Interviewer: The target is a deoxycytidylate deaminase protein from an unclassified Caudoviricetes virus: MLKWRKRFLRLAREVASWSKDPSTKVGCVVVDPKTKKIISLSYNGFPRNHPDDEELYKDRQYKLDNIIHAEMNSVIGNDVNGMDLYVWPFFCCSNCAKHVVQSGIKMVCSSNLTPERWIDDLNKSKSIFETSEVEYIIFKDKFLDMSEDEIEIEVIVDEGYIKPASW

The starting nanobody is: QVQLQESGGGLVQAGGSLRLSCAASGTTISNAVVGWYRQAPGKEREFVAAIEFSGYTGYADSVKGRFTISRDNAKNTVYLQMNSLKPEDTAVYYCAVVEPDKSSGRSRVYWGQGTQVTVSS

Predicted structure:
Amino acid sequence: MLKWRKRFLRLAREVASWSKDPSTKVGCVVVDPKTKKIISLSYNGFPRNHPDDEELYKDRQYKLDNIIHAEMNSVIGNDVNGMDLYVWPFFCCSNCAKHVVQSGIKMVCSSNLTPERWIDDLNKSKSIFETSEVEYIIFKDKFLDMSEDEIEIEVIVDEGYIKPASW
Amino acid sequence: QVQLQESGGGLVQAGGSLRLSCAASGTTISNAVVGWYRQAPGKEREFVAAIEFSGYTGYADSVKGRFTISRDNAKNTVYLQMNSLKPEDTAVYYCAVVEPDKSSGRSRVYWGQGTQVTVSS
Repeated sequence: MLKWRKRFLRLAREVASWSKDPSTKVGCVVVDPKTKKIISLSYNGFPRNHPDDEELYKDRQYKLDNIIHAEMNSVIGNDVNGMDLYVWPFFCCSNCAKHVVQSGIKMVCSSNLTPERWIDDLNKSKSIFETSEVEYIIFKDKFLDMSEDEIEIEVIVDEGYIKPASW
Repeated sequence: QVQLQESGGGLVQAGGSLRLSCAASGTTISNAVVGWYRQAPGKEREFVAAIEFSGYTGYADSVKGRFTISRDNAKNTVYLQMNSLKPEDTAVYYCAVVEPDKSSGRSRVYWGQGTQVTVSS
């Protein structure tokens, strides 16, 4: 399973580059874990039908007021119940975590690049997922670029709330 | 307006080779995720291979080592080289292109019409 988790997290990193946000680019992939079918590829951006004006992304307060997080773009309007969610570079913020739980996502994977100033919010997200029995793995970002050779979990995982069979 | 034209399918003996092509028009694949999927009769469409615009490739376990995905951005075309073909590779093969939907932070998926690959024992 780890080979597929690396692949999908790398794909989330690729998708992040589609974002027009000049400072914060987030990519999200939702996958059916049984078939490996990709349900959605999404990134952070302005709401549907918003003008595609790059100058508005440079206005920080306007951007913060109007941006939709990649996780929300992945789960709204898609049938994601029972699916896995991959997000790069950050773990879900606590607001997104509530909606991710409600959408029926069962597993969340991310890189460990969440800025230190957001650690308290990240801890809220972990608590939200654990309380609702949503599994998660926060990988060390270096995992995405490691070879397919045998890799010990302790080397590639920063934190996790996961059953042994889900590895 | 986006169109994907698959070609290169056909009948081949087990152990043989085929090269599938997917020519795209109405979009540029250099900034897209492109993949091949296949569907055998009575089965769900399954992932075969993908190539990301950075060049990273991924394969289903059943085809790894036998199939190679590549692309030619100048020709706006993606390829699937299929070697050591087996009867279980018999399916309709579909090209898929996933690109950003510039209006919403979401993506769009385009599918080709499919090309039949039949591997005789």

Where do they meet?

Designer: Along a target helix bearing R7, L11, E14 and W18, a strand bearing L41 and Y43, and nearby loops. Numbering is sequential along each chain, not an antibody scheme. Every structure and binding change here is computed, not observed.

Interviewer: The first mutation is D101S, in CDR3, where the aspartate grazes target Y43. Should binding change?

Designer: It is predicted to stay about level, so we keep D101. The serine's backbone hydrogen-bonds to Y43, but backbone bonds elsewhere to target E14 and Y43 disappear, perhaps cancelling the gain.

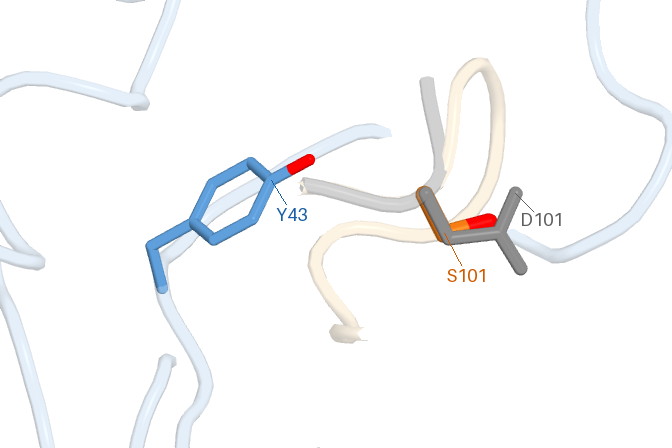
D101S beside target Y43, with the old side chain gray, the new one orange and target residues blue. Throughout, dashed lines are the polar contacts of just the one model drawn; only those that persist from model to model count as bonds in the text.

Interviewer: V109 in CDR3 has no steady target contact. How would V109I change engagement?

Designer: It strengthens predicted engagement, giving a new working design. Isoleucine's extra carbon apparently reaches hydrophobic target I38, and binder Y37 now meets target K37.

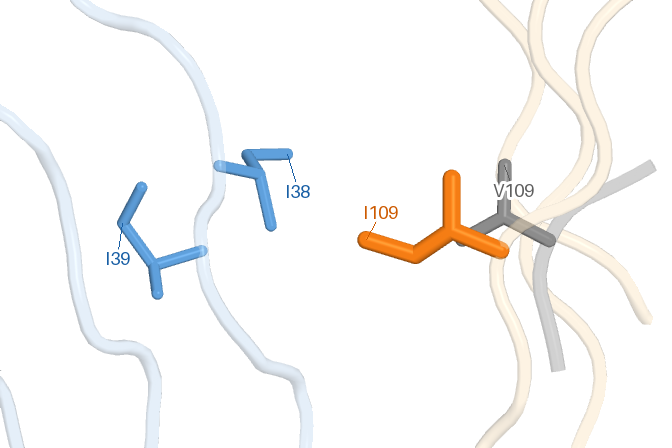
V109I with target I38 and I39.

Interviewer: In CDR3, K102 brushes target K20, Y43 and D52, while S104's backbone bonds to Y43. Should K102R and S104T go forward?

Designer: No; predicted binding falls sharply. No reliable bound structure emerges, so neither mutation can be singled out.

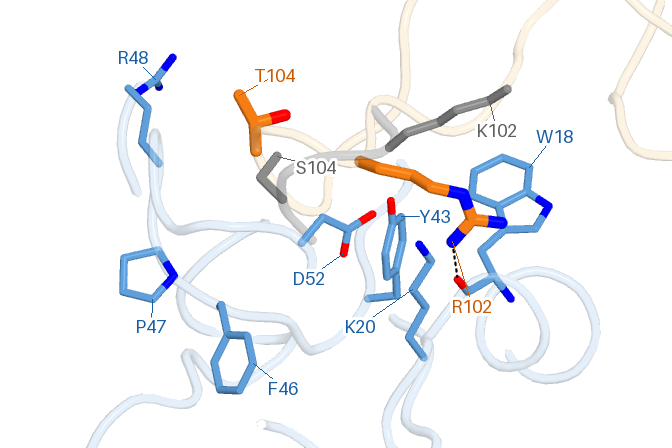
K102R and S104T near target W18, Y43 and D52.

Interviewer: G105 in CDR3 shares a backbone hydrogen bond with target Y43. Could G105H boost binding?

Designer: Here it greatly reduces predicted binding, so glycine stays. Histidine keeps that bond and adds contacts with target Y43, G45 and F46, but binder V33 loses target W18 and L41, and binder Y37 loses target K37. Accommodating the ring may shift the nanobody.

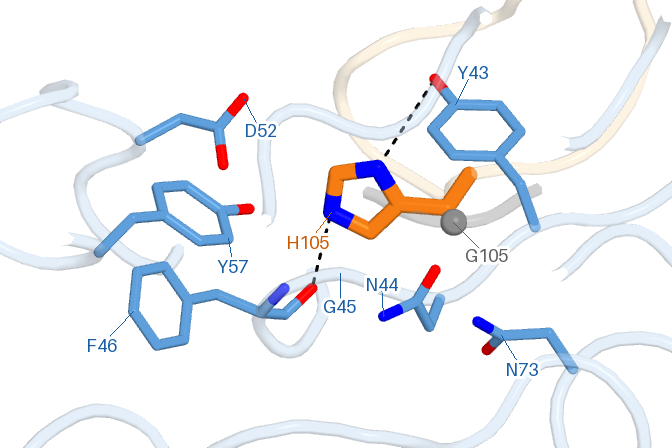
G105H with target Y43, G45 and F46.

Interviewer: F53 in CDR2 rests against target E14 and W18. R106 in CDR3 bonds to the backbone of target N73 and I76, near the like-charged R48. Evaluate F53R with R106S.

Designer: Predicted affinity drops steeply, and both are discarded. With no trustworthy bound structure, the cause is unresolved.

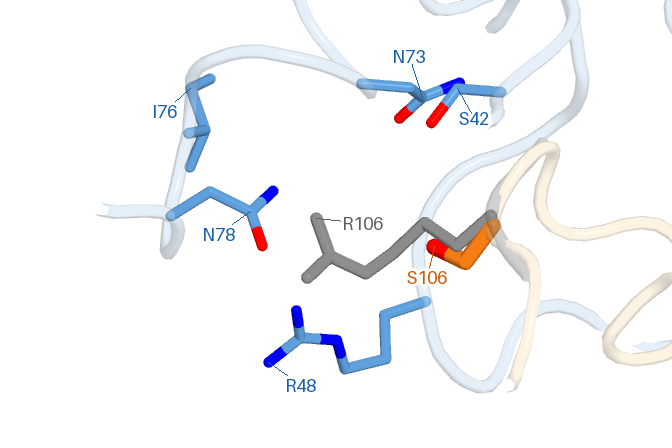
R106S near target R48, N73 and I76.

Interviewer: P100 in CDR3 lies against target W18 and Y43. Should I expect P100L to leave binding intact?

Designer: It changes predicted binding for the better and joins the working design. Leucine also reaches target V15 and L41, probably filling the hydrophobic patch between helix and strand more completely.

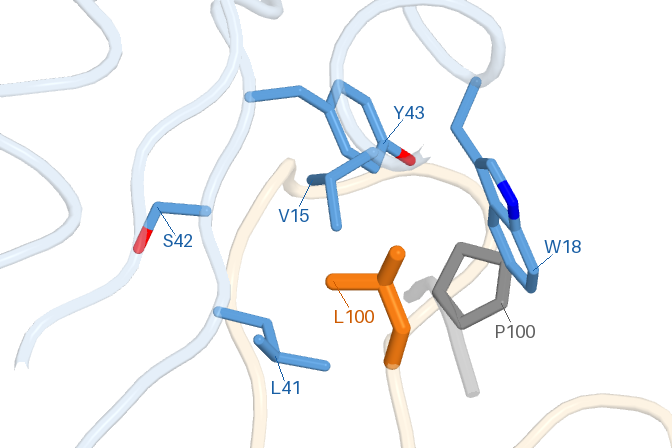
P100L among target V15, W18, L41 and Y43.

Interviewer: K102 now makes a backbone hydrogen bond to target Y43. How would K102V affect engagement?

Designer: Modelled engagement weakens, so lysine stays. Valine keeps that bond and adds one to target K20, leaving the decline unexplained by contacts.

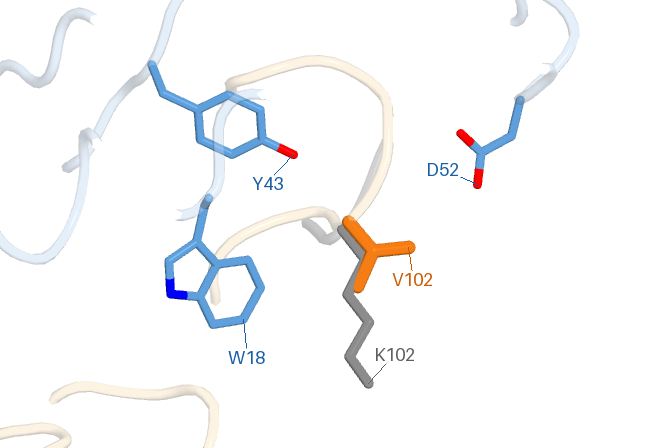
K102V near target W18, Y43 and D52.

Interviewer: F53 currently touches target E14, W18 and L41. Should F53I be part of affinity maturation?

Designer: No; it is predicted to undermine binding badly. Isoleucine retains E14 and W18 but loses L41. A branched side chain may fit less well than a flat ring.

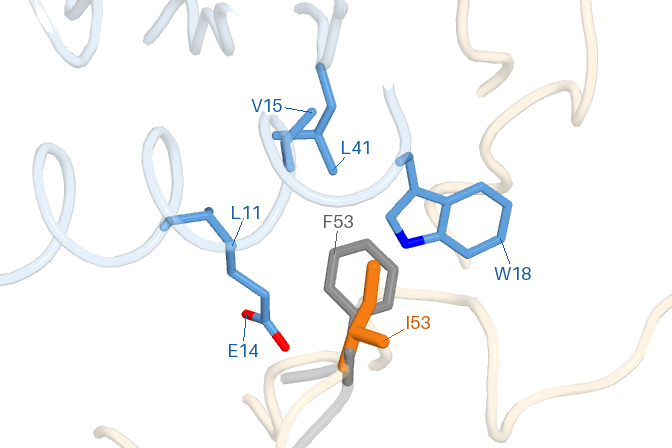
F53I with target E14, W18 and L41.

Interviewer: G58 in CDR2 only skims target R7. Could G58M tighten binding?

Designer: Yes, according to the prediction, and the working design takes it. Methionine lies against R7, plausibly using the arginine's hydrocarbon stem as a packing surface.

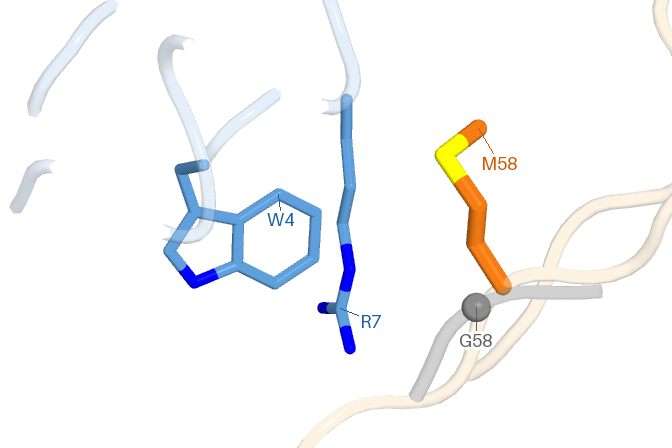
G58M with target W4 and R7.

Interviewer: Evaluate T28I together with G105H. T28 in CDR1 has no stable contact, and G105 still has its backbone bond to target Y43.

Designer: Predicted affinity increases, and both are carried forward. I28 remains off the interface. H105 contacts target Y43, G45 and F46 as before, and now hydrogen-bonds to target D52 too. Its reversal could reflect T28I or the intervening P100L and G58M; this round cannot separate them.

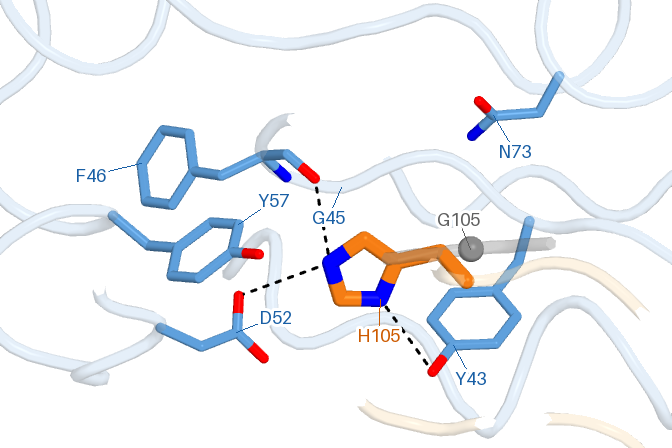
G105H with target Y43, G45, F46 and D52.

Interviewer: L100 sits against target W18, L41 and Y43. Would L100T leave binding intact?

Designer: Predicted binding becomes much worse, so leucine stays. Threonine loses L41, and binder N31, V33 and I109 lose packing too. It is probably too short and polar for this patch.

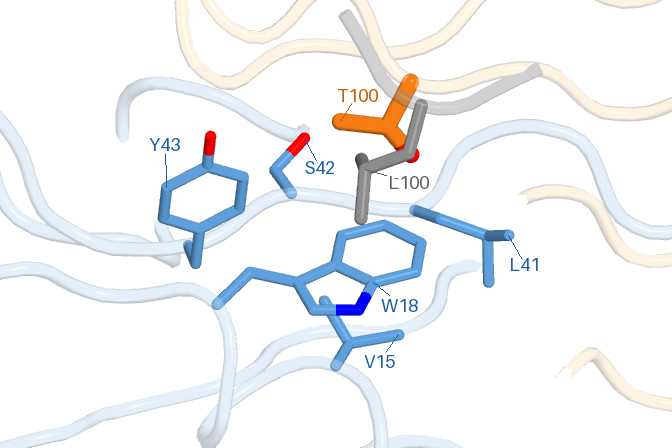
L100T among target W18, L41 and Y43.

Interviewer: S107 in CDR3 touches target L41 and bonds to its backbone through both backbone and side chain. What would S107F do to engagement?

Designer: It greatly weakens modelled engagement and is dropped. Phenylalanine reaches target V15, W18 and Y43 but sacrifices the hydroxyl's bond, while binder V33 and F53 lose contacts. The ring may crowd space that binder L100 already occupies.

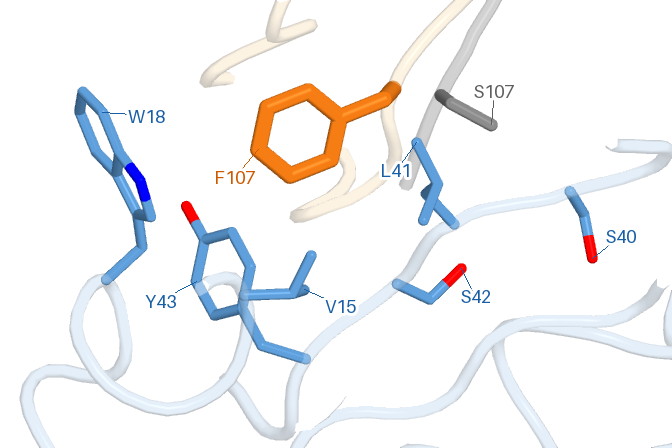
S107F with target V15, W18, L41 and Y43.

Interviewer: S103 in CDR3 makes only glancing contact with target R48. Should S103W go forward?

Designer: No; it seems to undermine binding in the model. Tryptophan also just grazes R48, so the contacts offer no explanation.

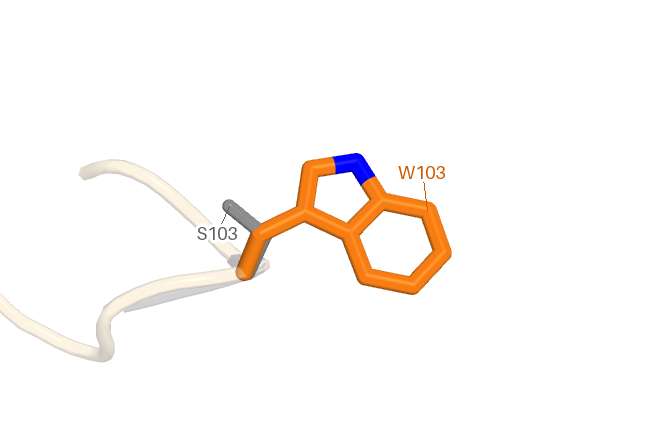
S103W, with no target residue close enough to draw.

Interviewer: F53 now covers target E14, V15 and W18, and L100 covers W18, L41 and Y43. Could F53W with L100Y boost binding?

Designer: No, predicted binding is far lower, and neither is kept. Both positions retain their partners and Y100 adds target S42, but binder N31 and V33 lose packing. The combined bulk may displace them.

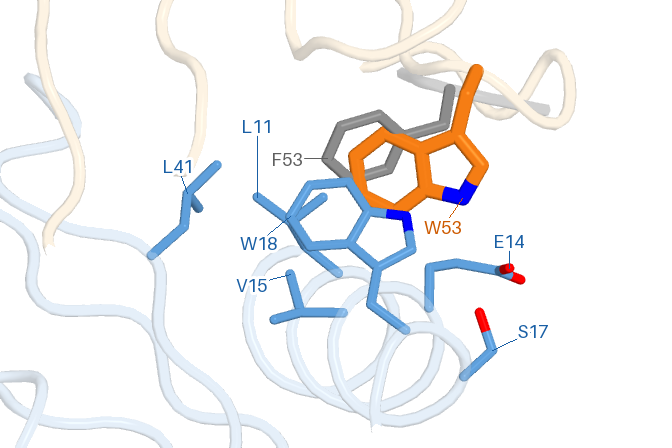
F53W with target E14, V15 and W18.

Interviewer: Evaluate F53T, starting from those same phenylalanine contacts.

Designer: Predicted affinity decreases, so F53 stays. Threonine hydrogen-bonds to target E14 but gives up V15 and W18. The decline is smaller than isoleucine's in an earlier design, suggesting that fit matters beyond hydrophobicity alone.

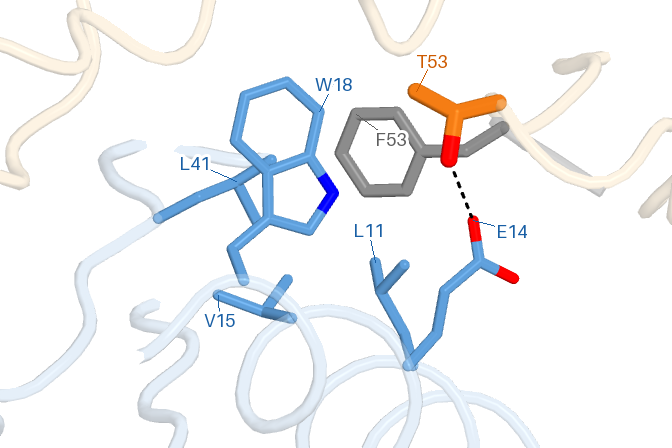
F53T with target E14, V15 and W18.

Interviewer: Next to F53, S54 hydrogen-bonds to target E14. Should I expect F53N with S54R to change binding?

Designer: Yes, for the worse in the prediction, and we keep neither. N53 bonds to E14 and touches target W18, while R54 forms a salt bridge with E14. Lost packing at binder positions 33, 53 and 98 may outweigh those gains.

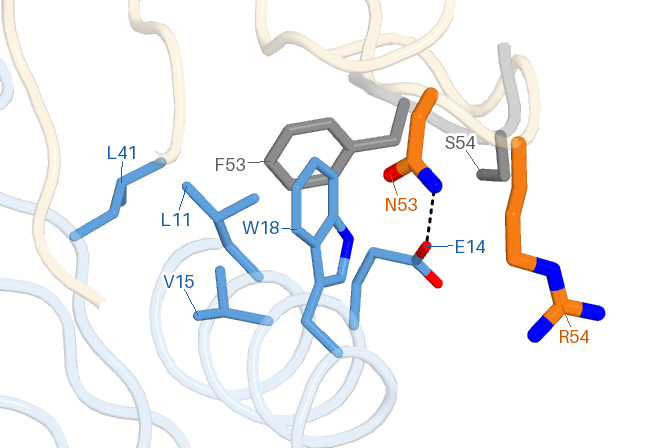
F53N and S54R with target E14, V15 and W18.

Interviewer: Y59 in CDR2 bonds to target R7 through its backbone. How would Y59D alter engagement?

Designer: Predicted engagement is about unchanged, so tyrosine stays. Aspartate keeps the bond and adds a salt bridge to R7, whose benefit may be offset by the cost of shedding water.

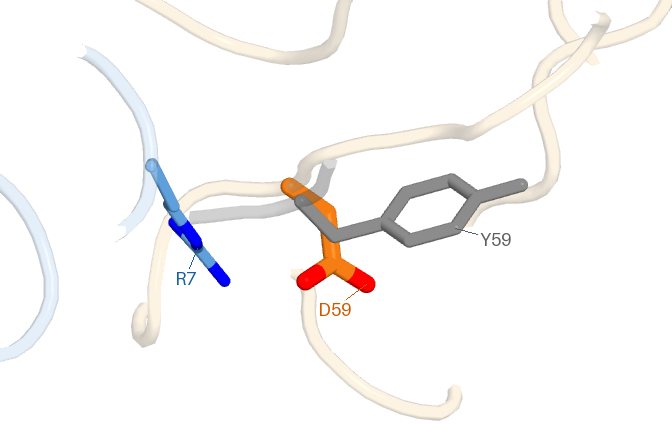
Y59D beside target R7.

Interviewer: Which design comes out best overall?

Designer: The one carrying T28I, G58M, P100L, G105H and V109I, predicted to bind far better than the start, with a confidently modelled interface: QVQLQESGGGLVQAGGSLRLSCAASGTIISNAVVGWYRQAPGKEREFVAAIEFSGYTMYADSVKGRFTISRDNAKNTVYLQMNSLKPEDTAVYYCAVVELDKSSHRSRIYWGQGTQVTVSS

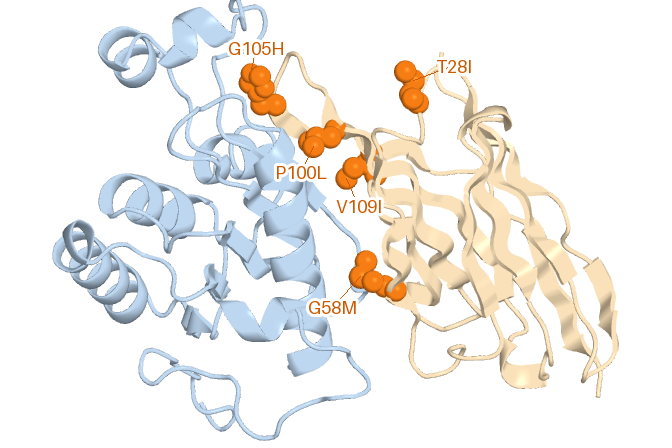
The final complex, target pale blue and binder pale orange, with side chains that differ from the start as orange spheres.

Interviewer: What does this target want from a binder?

Designer: The predictions favor well-fitted hydrophobic side chains: phenylalanine at binder position 53 against target E14, V15 and W18, and leucine at 100 against W18, L41 and Y43. Methionine at 58 suits target R7, and isoleucine at 109 suits the I38 and I39 stretch.

They also favor keeping CDR3's backbone bonds to the target strand, with a small serine at 107 beside L41. Histidine at 105 can reach target F46 and D52, but its value depends on the surrounding sequence.

They argue against replacing F53, putting a small polar residue at 100, or placing large rings at 103 or 107. An added hydrogen bond or salt bridge is no guarantee of better predicted binding, especially when existing packing is lost.